How does a small helical protein grip a surface where oily patches lie among many charges? The site on UPF0157 protein VC_A0354, from Vibrio cholerae serotype O1, combines a cluster of phenylalanines, loops with exposed backbone, and helices rich in glutamate, lysine and arginine. Covering its hydrophobic parts also takes water away from polar groups, which then need new partners.

Target sequence: MSRGGFGGLCLGLVVMRCQPLRRALCLLGDNMQFYKADEYQASCENLYRKYELEIAALLPDASIEHIGTSSIPNAVSKGDLDILVGVNGKELENAVKLLSTLGFNEKSDTLRTPELCMLENSSGEDVAFQVVANGSEFEFFVGFRDKLRKNPELVQRYNELKISCTGWSHEEYRRKKSAFIERVLGQA

Starting minibinder, 90 residues: MSEEELQIYKEFTKEVIREMMELSEDEGEGGEIFLRAAARIIEEIDKAKNRAEVAKLASEVAIALKELIDNKEIYRVFIRIMAFYGAEGF

The two are predicted to dock like this:
């Protein structure tokens, strides 16, 4: 795991140990880091508007929604952008094909059904499209967003959860995050 | 991806499938068909080599559950699986 553990350092001078540990974490991939809303949301909003136009040009009848944390005022985030693309269920496979022309490819390690397809950007931008059939259960993304937009106390709880996971692995964070999402959506 | 990470996905997915099986126990012929398919898929999850294979199996079970079982509690299972697999959209 860590390349430069205790051996670097010290002992009482934990600074040396921290330096090697930070480098080891970078070599093993990034751990969870969160930004305040004013550090990222303006950038996400601008990027959303760019993709909204590009999606609408390909799919003029699609419902396009800014979803995820970046769509929720005052929410902390790792700075990613999620966009819901709602289509008639019969058109979902065609929509996925058209959206691939924007450099968004099917994410193979997540849920995929005839009514749900997650696309991710191949260019390194942290942007994902959630392509969903209108009227399906997978409109959960909008439901979650709307509940948090209406309830600042839930946003505060979500922020506290995320900040408590700073430095955690993505998998550990995902487990904690999913429990919160389940509670919010499972309540009336 | 590490073997530990893959194991987390396997254990979560099997847990959700077992919950789907509980919802199916008193659902007649559709429930009996689902229970047999789900039990087989749990065995296939143990053999999966990567997250994509686990996710594909989870998707097949979710589709089958929705198709074979007419139970309002299915919504709760979809929330749970979606909150884990689709967490990026939240």
């Amino acid at each position: 795991m860590s390349r430069g553990g205790f051996g670097g350092l010290c002992l009482g001078l934990v600074v040396m140990r921290c330096q090697p540990l930070r480098r080891a974490l970078c070599l093993l991939g990034d751990n969870m880091q969160f930004y305040k809303a004013d550090e990222y949301q303006a950038s996400c909003e601008n990027l959303y508007r760019k993709y909204e136009l590009e999606i609408a040009a390909l799919l003029p009848d699609a419902s396009i929604e800014h979803i995820g944390t970046s769509s929720i005022p005052n929410a902390v985030s790792k700075g990613d952008l999620d966009i819901l693309v709602g289509v008639n269920g019969k058109e979902l496979e065609n929509a996925v094909k058209l959206l691939s022309t924007l450099g968004f490819n099917e994410k193979s390690d997540t849920l995929r059904t005839p009514e749900l397809c997650m696309l991710e950007n191949s260019s390194g931008e942290d942007v994902a499209f959630q392509v969903v059939a209108n009227g399906s259960e997978f409109e959960f993304f909008v439901g979650f967003r709307d509940k948090l937009r209406k309830n600042p106390e839930l946003v505060q709880r979500y922020n506290e959860l995320k900040i408590s996971c700073t430095g955690w692995s993505h998998e550990e964070y995902r487990r904690k995050k999913s429990a919160f999402i389940e509670r919010v959506l499972g309540q009336a | 991806m590490s073997e530990e990470e893959l194991q987390i996905y396997k254990e979560f997915t099997k847990e959700v499938i077992r919950e789907m099986m509980e919802l199916s126990e008193d659902e007649g012929e559709g429930g009996e068909i689902f229970l047999r398919a789900a039990a087989r898929i749990i065995e296939e999850i143990d053999k999966a080599k990567n997250r994509a294979e686990v996710a594909k199996l989870a998707s097949e079970v979710a589709i089958a559950l929705k198709e074979l079982i007419d139970n309002k509690e299915i919504y709760r299972v979809f929330i749970r699986i979606m909150a884990f697999y689709g967490a990026e959209g939240f």

All structures and binding effects described here are computed, not measured. Each candidate is made from the current lead, initially the starting design, and compared with it. Edits always refer to binder residues.

## Candidate 1: Helices 3 and 4

R51N+A52H+Y75W improves predicted binding and becomes the current lead. On helix 3, N51 gives up arginine's salt bridges to target D109 and E171 but escapes the like charge of target K107. H52 hydrogen-bonds to the backbone of target S108, whereas alanine rested against D109. On helix 4, W75 meets target E137 as tyrosine did. No edit can be credited alone.

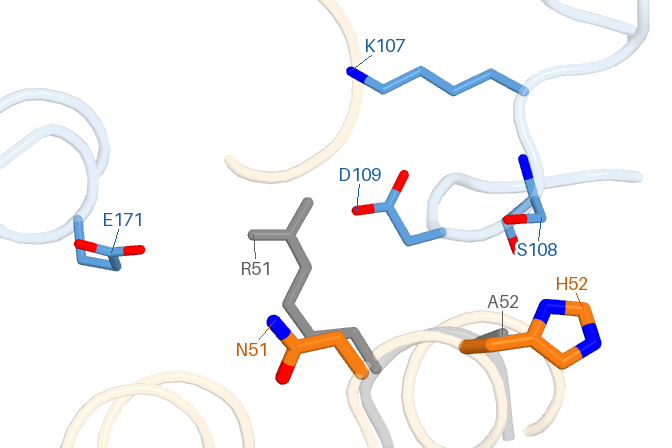
A52H+R51N beside target K107, S108, D109 and E171, with old side chains gray, new ones orange and target residues blue. Dashes in these pictures mark polar contacts in a single prediction; the text follows the consensus of the predictions, so the two can differ.

## Candidate 2: Positions 52 and 90

With H52A+F90Y, predicted binding is essentially unchanged, so the current lead stays. A52 still touches target S108 but loses the hydrogen bond. At the tip of the binder's tail, F90 lay against target F140, F141 and I181; Y90 instead meets F144 and Y158 and hydrogen-bonds to the G68 backbone. Losses and gains may cancel.

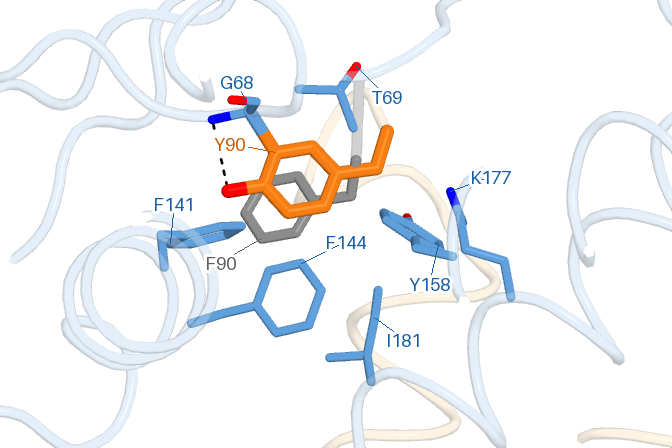
F90Y with target G68, F141, F144, Y158 and I181.

## Candidate 3: Positions 85 and 90

Y85N+F90Y leaves the modelled interaction about as strong and is not kept. At the end of helix 4, N85 trades the ring's contacts with target T110 and L111 for a hydrogen bond to the D109 backbone. Y90 stays against target F141 and I181, so the same tyrosine can settle in different ways.

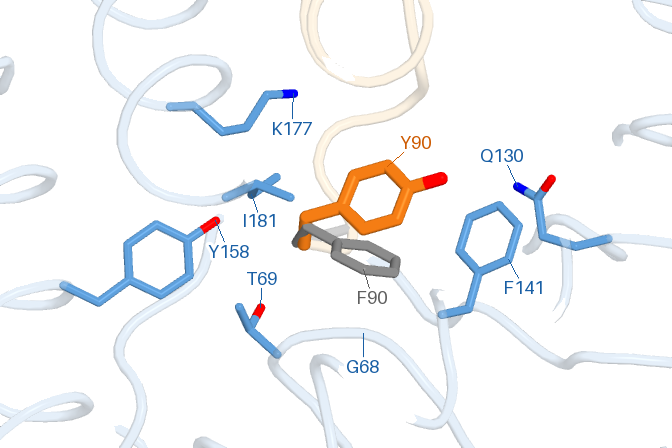
F90Y among target G68, F141, Y158 and I181.

## Candidate 4: Helices 1 and 3

Y9N+A55K+K66N makes no clear difference to predicted binding, and the current lead stands. K55 adds a salt bridge and a backbone hydrogen bond to target D109, which alanine merely touched, while N66 loses the bridge to target E115. On helix 1, N9 keeps a hydrogen bond to target R174 but leaves E171. One ion pair plausibly offsets the other.

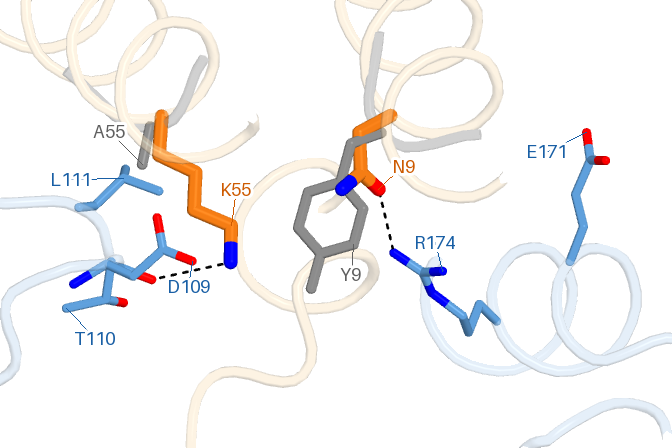
A55K+Y9N near target D109, T110, E171 and R174.

## Candidate 5: Positions 8, 55 and 63

I8H+A55R+I63Y is predicted to diminish binding and is dropped. H8 touches target E171 as isoleucine did. R55 hydrogen-bonds along the backbone of target S108 to T110, and Y63 exchanges contact with target P114 for a hydrogen bond to E115. However, the binder shifts, and its Y9 loses a bond to target R174. The larger side chains may fit only by displacing the binder.

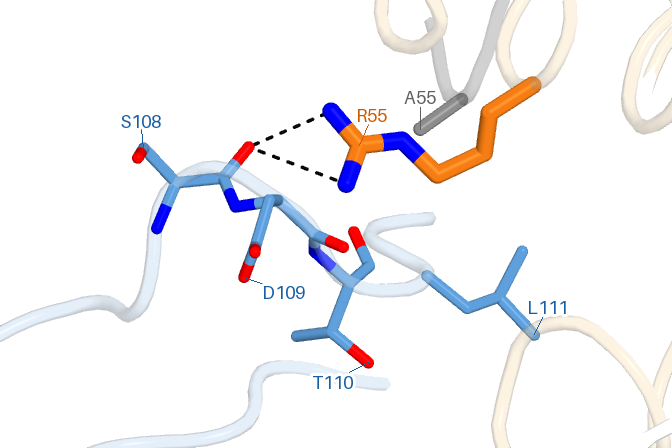
A55R beside target S108, D109, T110 and L111.

## Candidate 6: Positions 52 and 85

With H52A+Y85N, the modelled interaction gets slightly stronger, and both edits enter the current lead. A52 rests on target D109 instead of bonding to S108. N85 leaves target T110 and L111 to hydrogen-bond with R174, which also bonds to the backbone of binder F84. Each edit was earlier neutral in combination with F90Y, suggesting that this small gain depends on context.

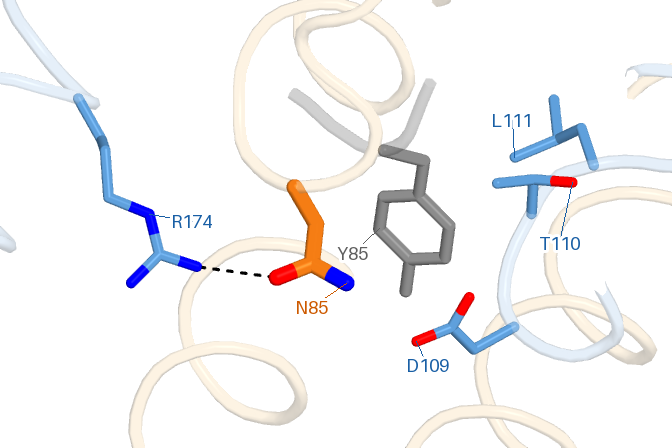
Y85N with target D109, T110, L111 and R174.

## Candidate 7: Hydrophobic side chains

A55L+W75I+R76L+G89W greatly reduces predicted binding and is discarded. In the tail, G89 bonded through its backbone to target D82; W89 presses against target D82, M118, Q130 and F141, with a backbone bond to G68. L55 reaches target L111, while I75 and L76 lose target F138 and G186, respectively. Covering an aspartate with a bulky ring may be costly, though any of the edits could contribute.

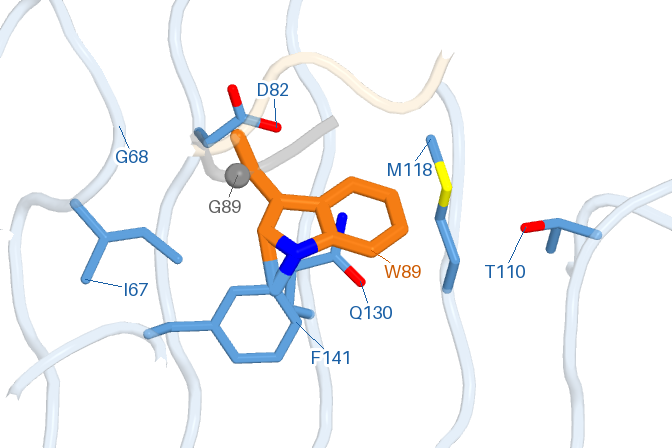
G89W among target G68, D82, M118, Q130 and F141.

## Candidate 8: Positions 51 and 90

After N51R+F90Y, predicted binding is about the same, and the current lead is retained. Where asparagine only grazed target D109, R51 forms salt bridges to D109 and E171, but approaches the positive R174. Y90 keeps target F141 and I181 while swapping F140 and F144 for G68 and K177. Repulsion and lost aromatic contact may offset the new bridges.

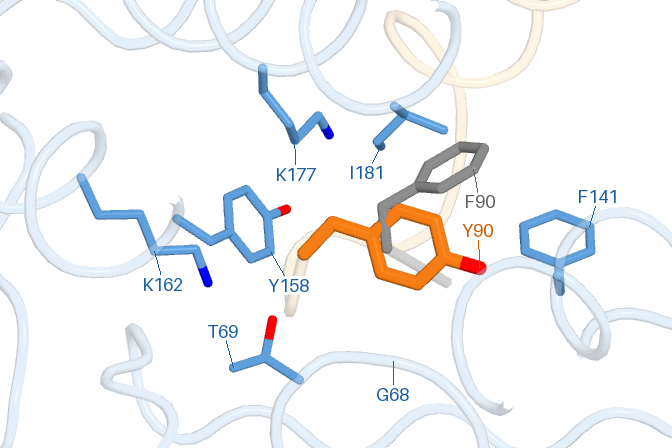
F90Y near target G68, F141, K162, K177 and I181.

## Candidate 9: Aromatic exchanges

Y9F+W75Y+F90Y weakens the modelled interaction and is set aside. F9 brushes target D109, where tyrosine had no steady partner. Y75 keeps tryptophan's contacts with target E137 and F138. Y90 turns from target F140 and F144 toward D82 and Q130, hydrogen-bonding to the latter. The contacts do not single out a cause.

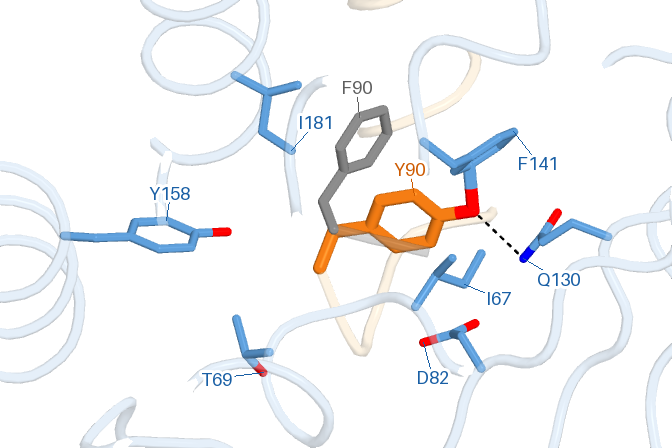
F90Y with target D82, Q130, F141 and I181.

## Candidate 10: Positions 24, 51, 75 and 90

S24A+N51R+W75Y+F90Y is predicted to boost binding and becomes the current lead. The binder shifts on the target. R51 again bridges target D109 and E171, and Y75 keeps target E137 but leaves F138. Y90 gives up target F140, retains F141, F144 and I181, and hydrogen-bonds to the G68 backbone, a suitable partner for its hydroxyl.

Only S24A and W75Y separate this design from candidate 8, and position 24 on helix 1 has no steady target contact before or after. One or both may help the binder adopt its new placement.

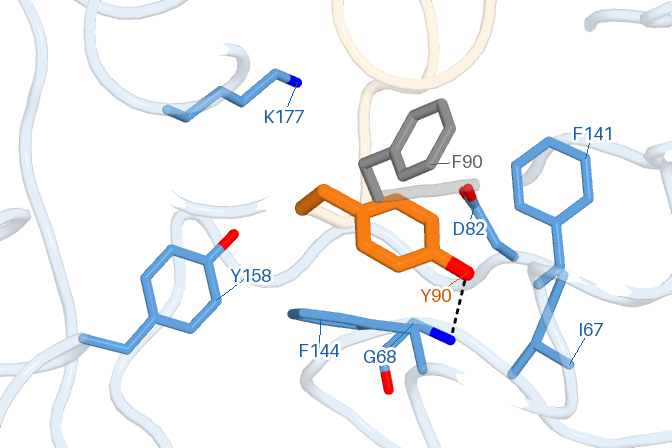
F90Y among target G68, F141, F144 and K177.

## Candidate 11: Positions 8, 80 and 89

I8K+R80Y+G89S slightly reduces predicted binding and is not carried forward. K8 adds a salt bridge to target E172. On helix 4, Y80 gains contact with target I181 but loses arginine's bridge to E182. S89 preserves glycine's backbone bonds and adds a side-chain hydrogen bond to target D82. The new polar pairs may not repay the lost bridge and the cost of shedding water.

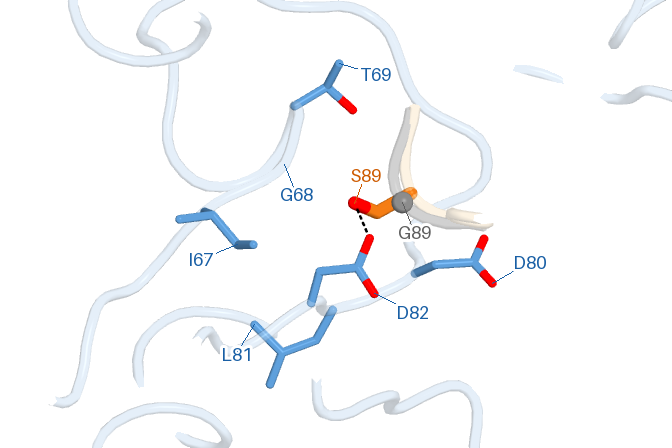
G89S beside target T69, D80 and D82.

## Candidate 12: Positions 35, 81, 85 and 88

L35I+I81V+N85Y+E88D leaves predicted binding roughly unchanged, so the current lead remains. Position 35 on helix 2 still has no steady target partner, and V81 preserves contacts with target S178 and E182. Y85 stays by target R174 and S178 and adds a hydrogen bond to E171. The shorter D88 keeps salt bridges to target K107 and R174 but loses the one to K78, perhaps balancing that gain.

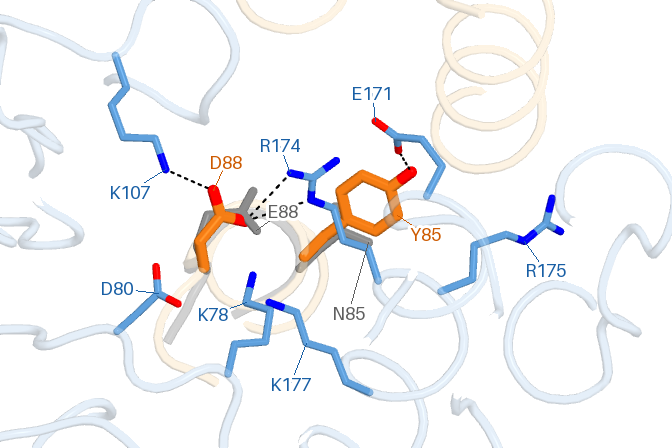
E88D+N85Y with target K78, K107, E171 and R174.

## Candidate 13: Positions 55 and 90

With A55N+Y90M, the modelled interaction gets much weaker, and neither edit is kept. N55 adds a hydrogen bond to the backbone of target D109. M90 finds hydrophobic partners in target F140, F141, F144, I181 and L185, but the bonds to G68 and Y173 disappear and the binder moves. Losing tyrosine's polar anchor is a plausible cause, although N55 may share the blame.

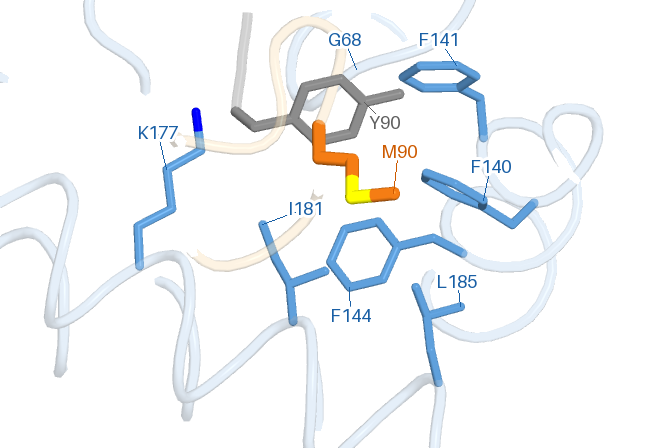
Y90M among target G68, F140, F141, F144 and L185.

## Candidate 14: Helix 1 and the tail

E5D+F12R+A87F+Y90D is predicted to diminish binding, leaving the current lead in place. D5 bonds to target S169 instead of the H170 and E171 backbone. R12 puts a positive charge near target R175, where phenylalanine had rested. F87 reaches target G68 and F141, formerly tyrosine's neighbors, while D90 relocates to target S77 and K78, near the acidic D80. Like charges and the rearranged tail may both contribute.

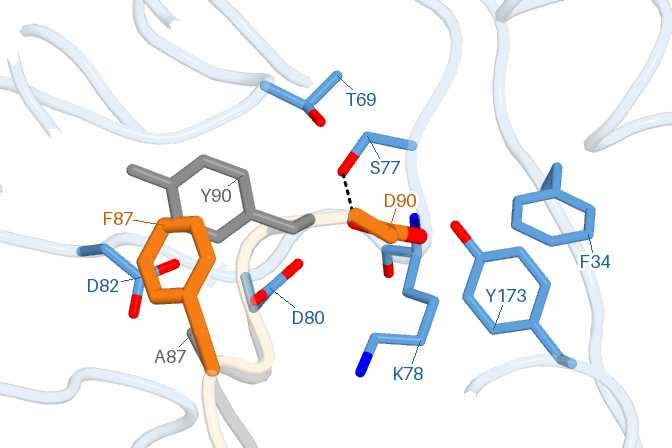
Y90D+A87F near target S77, K78, D80, D82 and Y173.

## Candidate 15: Positions 22, 24, 85 and 90

E22R+A24S+N85Y+Y90F sharply reduces predicted binding and is rejected. Positions 22 and 24 make no lasting target contact in either form. The binder shifts, and Y85 lies by target T110 and L111, away from asparagine's partners R174 and S178. F90 contacts the target's phenylalanines but has no hydroxyl for G68. Since candidate 12 tolerated Y85, suspicion falls more on position 90, though it is not isolated.

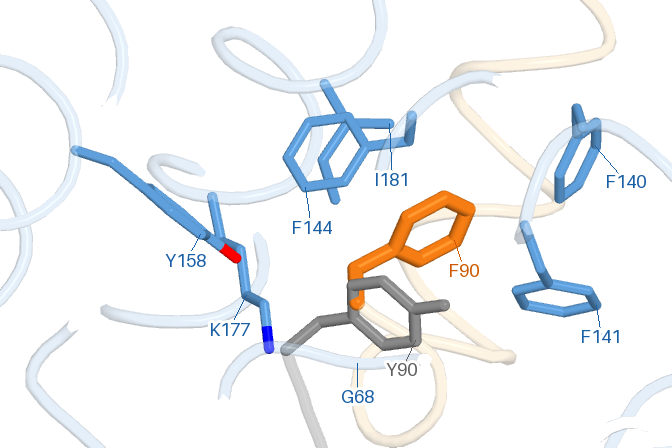
Y90F with target G68, F140, F141, F144 and I181.

## What the target wants

The best design overall is candidate 10: MSEEELQIYKEFTKEVIREMMELAEDEGEGGEIFLRAAARIIEEIDKAKNRAEVAKLASEVAIALKELIDNKEIYRVFIRIMAFNGAEGY

Its predicted binding is greatly improved over the start, and its interface is modelled with confidence. Positions 51, 52 and 75 have returned to their original residues, leaving S24A+Y85N+F90Y as the net change.

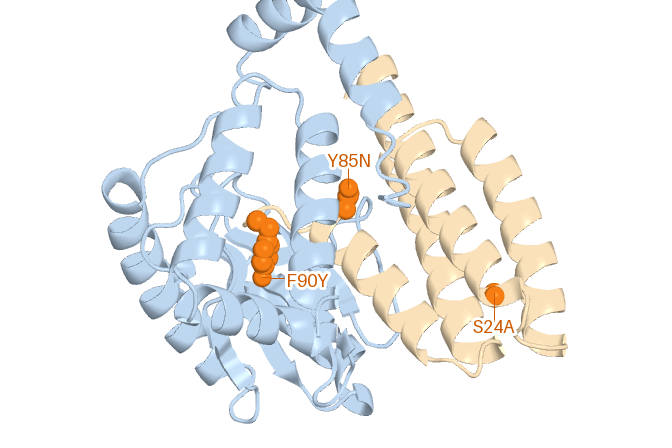
The whole final complex, with the target pale blue, the binder pale orange and side chains that differ from the start as orange spheres.

The predictions favor a binder that covers the target's hydrophobic cluster while satisfying its polar rim. Binder I79 and F84 supply much of the cover, with F84 against target F140, F141, F144, I181 and L185. In the tail, they favor an acid at 88 for the target's lysines and R174, glycine at 89 beside target T69 and D82, and tyrosine at 90 to combine ring contact with a bond to target G68. That tyrosine depends on its setting, since several candidates containing it bring no predicted gain.

Around this core, binder R51 pairs with target D109 and E171, and binder K66, R76 and R80 pair with target E115, E137 and E182, respectively. Binder E5, I8 and F12 lie along the target helix bearing E171. Asparagine suits position 85, although tyrosine is tolerated in one combination, and no candidate replacing alanine at 55 improves predicted binding.

On the evidence of combined edits, the predictions argue against bulk at 89, methionine or aspartate at 90, and a positive charge facing target R175. They also give little reward to extra hydrogen bonds or salt bridges gained at the expense of existing ones.